# Shaping a minibinder against y4eN

The target is y4eN, an uncharacterized protein from Sinorhizobium fredii. Its site consists of a strand available for backbone pairing, a hydrophobic patch beside it, and surrounding loops and helices.

Target sequence: MKFLIDECLSPELAKMAIEKGHGETSHVVWMKLGGLKDWELKPIILEGDWTFVTKNSVDFRGPKDKPGTKGQYADVAIHAGLICLNGHPAWTSTCRSSCLSRR

Starting minibinder, 65 residues: PPKVIDTVEYIGPDGDYIRVRVFDDGSIEIEFNGKKFTPNDPLSESVKSITRIILSVAGYSVKFN

Structure prediction before any mutation:
């Protein structure tokens, strides 16, 4: 998988994926795509075969009780996957919350 | 009872859906296409691999038995 990390998430997540062997992983800011609307970013994600990682689950995933039914990907036949990080606060470039799981 | 502190979701290219709930006691619940599992339950290698990856991106790790 190659991950494209959404603008609202820390670039540290992209660095972690690279360290785990996903060397083509990037971040929206690194690709100079910052400020694009979801509908502008979607074709770039799909054309590049990115596994997209976002906190914007309502717009991409759609309804929580029927995921994938009305979101940006609902009418997409072929994509490289969508990862939604729910419940996380907006990240600056600070450290991730994973310290709880390292023990 | 343990409380959910995070939820990580995956929608795959075939429409497969994985939702992982992380609890405040360090446990997780894996939902795959509407069915719920723990890390100790039988899961395919692909589901385990995706679960490790999406949790890792969210900053968590998981051990499967």
């Amino acid at each position: 998988m190659k991950f494209l990390i959404d603008e609202c998430l820390s670039p540290e997540l992209a660095k972690m994926a690279i360290e785990k062997g996903h060397g083509e992983t990037s971040h929206v800011v690194w690709m100079k795509l910052g400020g694009l609307k979801d509908w502008e970013l979607k074709p770039i994600i799909l054309e590049g075969d990115w596994t997209f990682v976002t906190k914007n689950s309502v717009d991409f995933r759609g309804p929580k009780d029927k995921p994938g039914t009305k979101g940006q990907y609902a009418d997409v036949a072929i994509h490289a996957g969508l990862i939604c990080l729910n419940g996380h606060p907006a990240w600056t470039s600070t450290c991730r919350s994973s310290c709880l799981s390292r023990r | 009872p343990p409380k959910v502190i995070d939820t990580v979701e995956y929608i795959g290219p075939d429409g497969d859906y994985i939702r992982v709930r992380v609890f405040d006691d360090g446990s997780i619940e894996i939902e795959f296409n509407g069915k719920k599992f723990t890390p100790n339950d039988p899961l395919s290698e692909s589901v385990k691999s995706i679960t490790r990856i999406i949790l890792s991106v969210a900053g968590y790790s998981v051990k499967f038995n």

However plausible they look, all structures and binding effects here are computed, not measured.

The binder's first strand pairs with target Leu82, Cys84 and Asn86, and binder Glu9 forms a salt bridge with target Arg61. The binder's helix covers target Met1, Phe3, Val53 and Ile83. Each variant is compared with the template, the best design so far, and a replacement is carried forward only if it scores above that template.

## 1. Tyr17→Phe

Tyr17, on the binder's second strand, rests against target Pro67. What happens without its hydroxyl?

The variant scores above the template and takes its place. Phe17 still meets Pro67, while binder Asp6 gains a hydrogen bond to target Gly87 and binder Pro13 reaches target Ala80. Aromatic rings stack well on proline, and this spot may prefer a less polar ring.

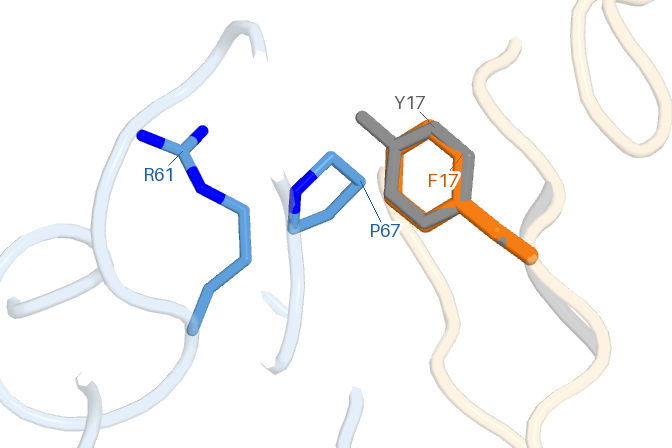
Tyr17→Phe beside target Arg61 and Pro67, with the old side chain gray, the new one orange and target residues blue. Throughout, dashed lines are the polar contacts of just the one model drawn; a bond that most other predictions lack is treated as absent in the text.

## 2. Tyr10→Ile

Binder Tyr10, on the pairing strand, touches target Met1. Can isoleucine, a good strand former, do the job?

It scores far below the template. Ile10 contacts target Ile83 instead of Met1, the binder shifts, and its Asp6 loses target Gly87. The shorter side chain probably cannot span the gap that tyrosine fills.

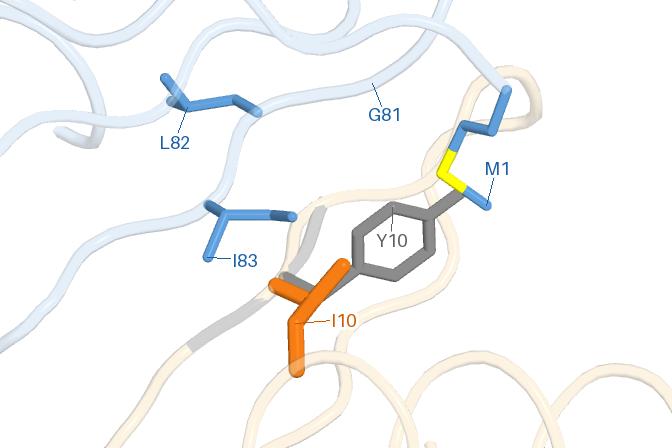
Tyr10→Ile with target Met1, Gly81, Leu82 and Ile83.

## 3. Val8→Leu

On the same strand, Val8 lies against target Leu85. What does an extra carbon do?

The score falls below the template's. Leu8 keeps that contact and binder Asp6 reaches target Trp91, but binder Pro13 leaves target Ala80. The contacts give no clear cause, though valine's greater preference for strands may matter.

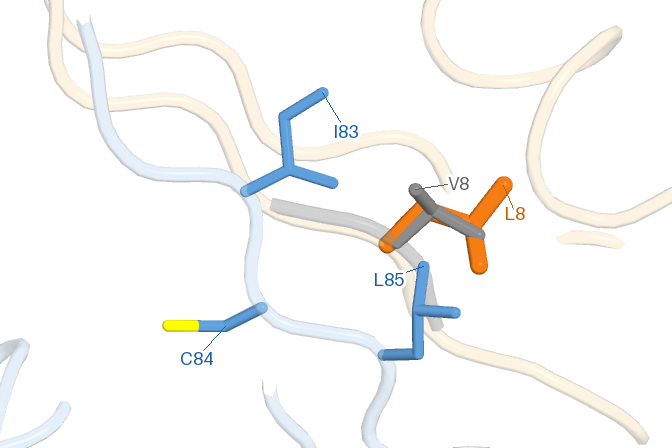
Val8→Leu near target Ile83, Cys84 and Leu85.

## 4. Ile53→Leu

Ile53, in the binder's helix, sits on target Met1 and Phe3. Does moving a methyl branch matter?

This variant lands far below the template. Leu53 retains both partners and adds target His22, but binder Tyr10 loses Met1. Leucine's shape may disturb the neighboring packing.

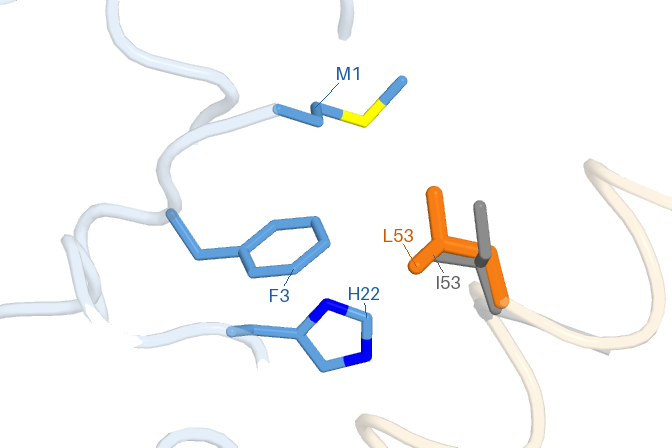
Ile53→Leu with target Met1, Phe3 and His22.

## 5. Val57→Met

A helical turn along, binder Val57 contacts target Phe3 and Val53. How does a longer, flexible side chain fare?

It scores about level with the template, so valine stays. Met57 also reaches target Leu13, but binder Val8 and Tyr10 lose target Leu85 and Met1, respectively. Gains and losses may cancel.

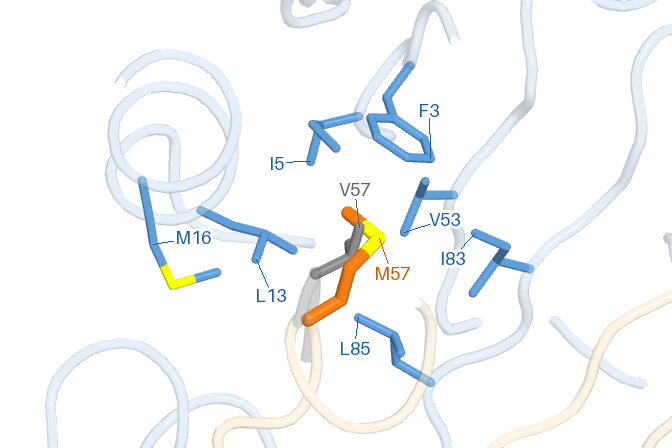
Val57→Met among target residues including Phe3, Leu13 and Val53.

## 6. Ser56→Ala

Ser56, also in the binder's helix, hydrogen-bonds through its backbone to target Lys20. Is its hydroxyl needed?

The score hardly moves, and the template stands. Ala56 lacks the Lys20 bond and only grazes target Ala90, suggesting that neither the hydroxyl nor that bond is decisive.

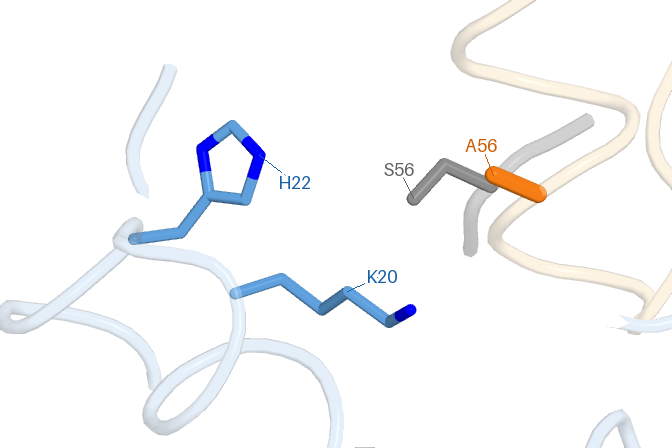
Ser56→Ala near target Lys20 and His22.

## 7. Phe17→Leu

Binder Phe17 leans on target Pro67. Will a nonaromatic hydrophobe serve?

Leucine scores below the template. It still touches Pro67, but binder Glu9 no longer nestles against target Arg61. A flat ring may support this corner better than a branched chain does.

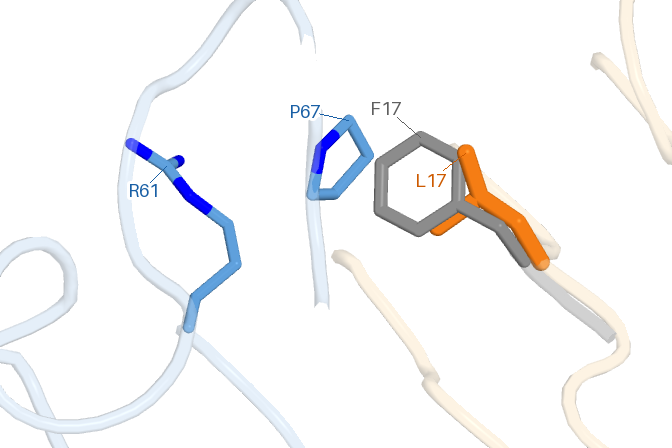
Phe17→Leu beside target Arg61 and Pro67.

## 8. Tyr10→His

Binder Tyr10 extends to target Met1. What if its ring becomes smaller and more polar?

The result is a score below the template's. Like isoleucine, histidine trades Met1 for target Ile83, and binder Val57 also loses target Val53. Both replacements point to tyrosine's reach as the likely advantage.

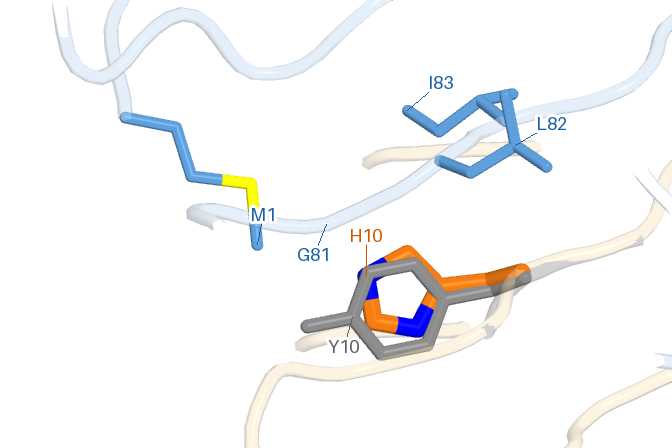
Tyr10→His with target Met1, Gly81, Leu82 and Ile83.

## 9. Pro13→Ser

Pro13, on the binder's first strand, touches Ala80 in a target loop. What comes of offering a hydrogen-bond donor?

Variant and template score about the same, so proline remains. Ser13 bonds to the backbone of target Ala77 and His79 and touches Ile78 and His79. However, the binder shifts and its Val57 leaves target Val53, perhaps offsetting bonds that must already compete with water.

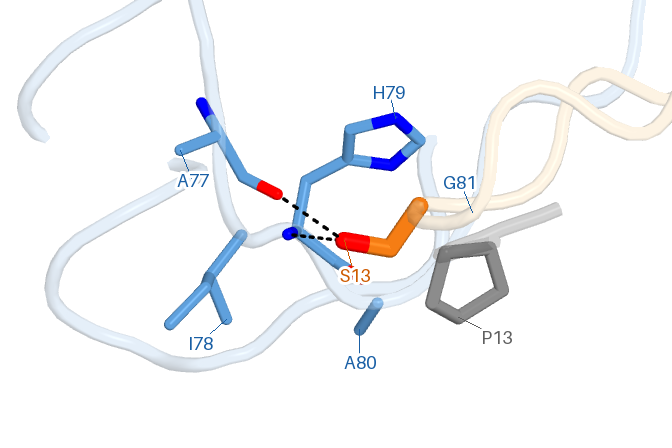
Pro13→Ser alongside target Ala77, Ile78, His79 and Ala80.

## 10. Ile11→Leu

Binder Ile11 pairs its backbone with target Leu82 and contacts Arg61, Pro67 and Leu82. How does its isomer fit here?

Leucine scores above the template and is carried forward. It preserves the pairing and lies against target Gly68 and Leu82, while binder Phe17 gains target Arg61 and binder Tyr10 gains target Gly81. Moving the branch outward may let these neighbors settle closer.

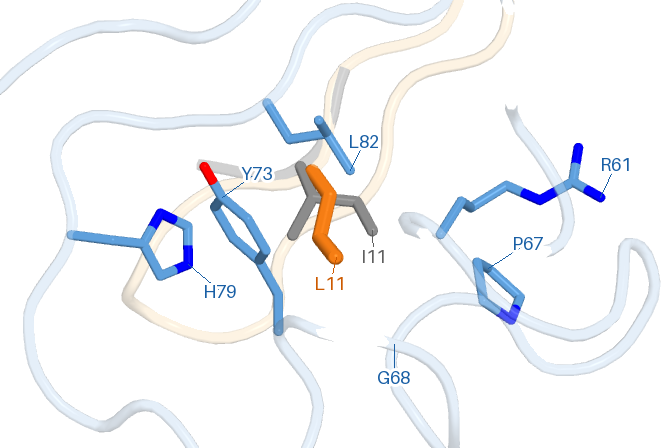
Ile11→Leu among target residues including Arg61, Pro67, Gly68 and Leu82.

## 11. Phe17→Val

Binder Phe17 now touches both Arg61 and Pro67 of the target. Does compact, strand-friendly valine suit the position?

The variant scores below the template. Val17 keeps only Pro67, and binder Tyr10 loses target Met1 and Gly81. Together with the leucine result, this suggests that the broad aromatic face matters.

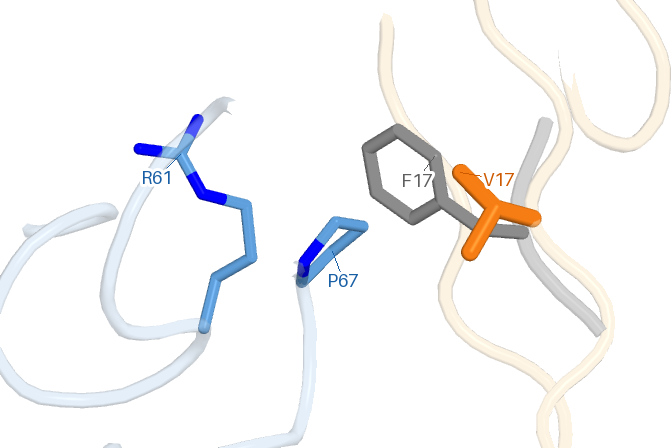
Phe17→Val beside target Arg61 and Pro67.

## 12. Ile53→Ser

Binder Ile53 covers target Met1 and Phe3. What does a small polar residue do on this hydrophobic patch?

It scores roughly even with the template, which keeps isoleucine. Ser53 only brushes those residues, while binder Val57 trades target Val53 for Ile83 and binder Asp6 gains target His88 and Trp91. These adjustments may compensate. Bulk seems dispensable here, so leucine's earlier penalty probably reflects its shape.

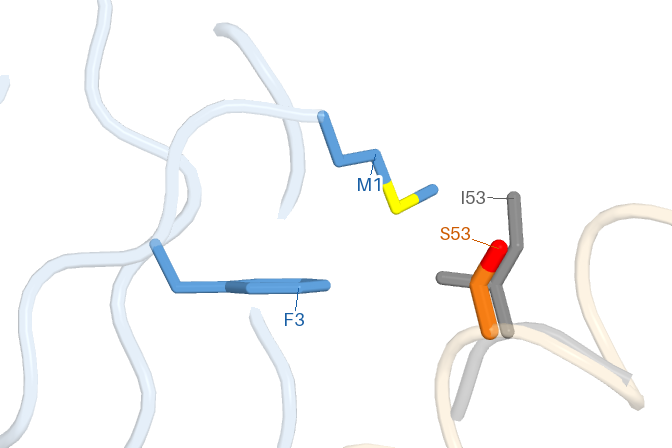
Ile53→Ser with target Met1 and Phe3.

## 13. Thr51→Ile

Thr51, in the binder's helix, makes no lasting contact with the target. Does a replacement there register?

The score slips slightly below the template's. Ile51 likewise finds no steady partner, while hydrogen bonds from binder Asp6 and Ser56 to target Gly87 and Lys20 disappear. The effect is presumably indirect.

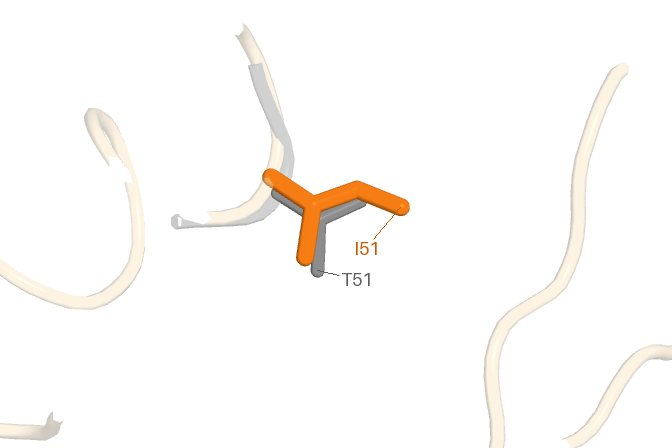
Thr51→Ile, with no target residue near enough to draw.

## 14. Pro13→Leu

In the current template, binder Pro13 rests on target His79. How does that loop receive a larger hydrophobe?

This variant scores above the template and succeeds it. Binder Leu13 keeps His79 and adds target Ile78, with contacts elsewhere unchanged. Serine also reaches Ile78, so the benefit probably comes from covering it with nonpolar surface without displacing the binder.

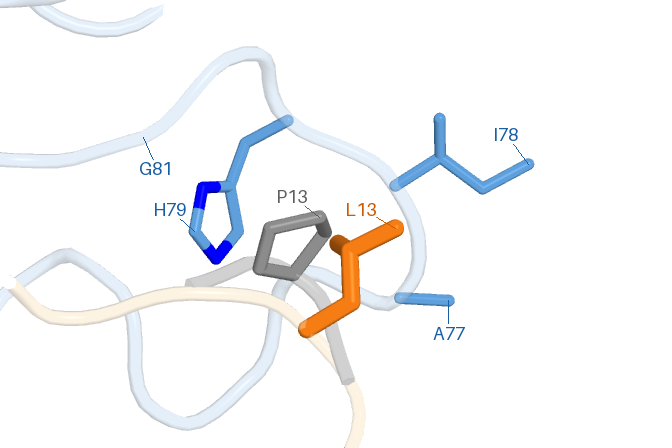
Pro13→Leu alongside target Ala77, Ile78, His79 and Gly81.

## 15. Asp6→Ser

Asp6, early in the binder's first strand, hydrogen-bonds to the backbone of target Gly87. What follows when it becomes smaller and neutral?

Serine scores above the template and is kept. The Gly87 bond goes, as does the bond from binder Glu9 to target Asn86, but binder Ser6, Ala58 and Tyr60 all settle against target Trp91. Removing the carboxylate plausibly lets the binder close around that large ring.

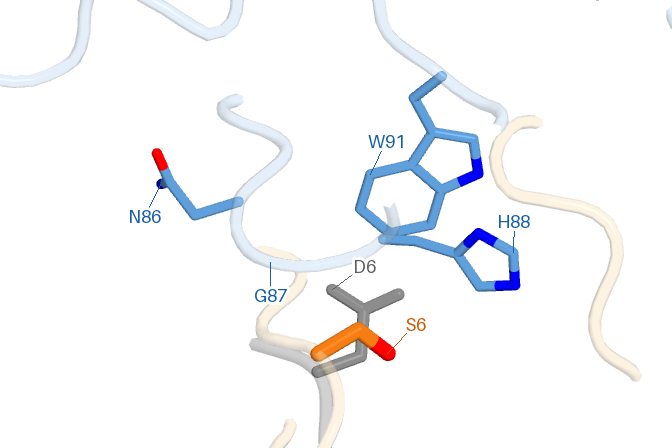
Asp6→Ser with target Asn86, Gly87, His88 and Trp91.

## What the target favors

The best design carries Asp6→Ser/Ile11→Leu/Pro13→Leu/Tyr17→Phe. It scores far above the starting design, and its interface is predicted with confidence.

Final sequence: PPKVISTVEYLGLDGDFIRVRVFDDGSIEIEFNGKKFTPNDPLSESVKSITRIILSVAGYSVKFN

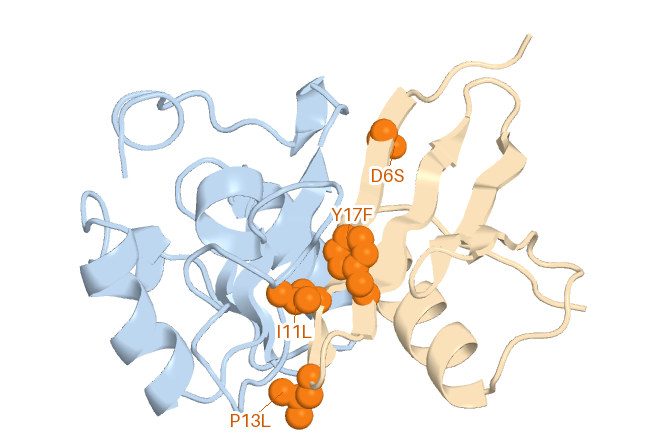
The whole final complex, with the target pale blue, the binder pale orange and side chains that differ from the start as orange spheres.

The predictions favor a binder strand whose positions 7, 9 and 11 pair with target Asn86, Cys84 and Leu82. The salt bridge from binder Glu9 to target Arg61 persists, although no variant tests it. Along this strand, the preferred side chains are small, neutral serine at 6 near target Trp91, valine at 8, long aromatic tyrosine at 10, and leucines at 11 and 13 against the target's loops. On the next strand, phenylalanine at 17 suits target Arg61 and Pro67.

The binder's helix covers the hydrophobic patch with Ile53, Ile54 and Val57, and it tolerates serine at 53, alanine at 56 or methionine at 57. For predicted binding, the main things to avoid are isoleucine at 10 and leucine at 53, followed by histidine at 10, leucine at 8 and aliphatic side chains at 17.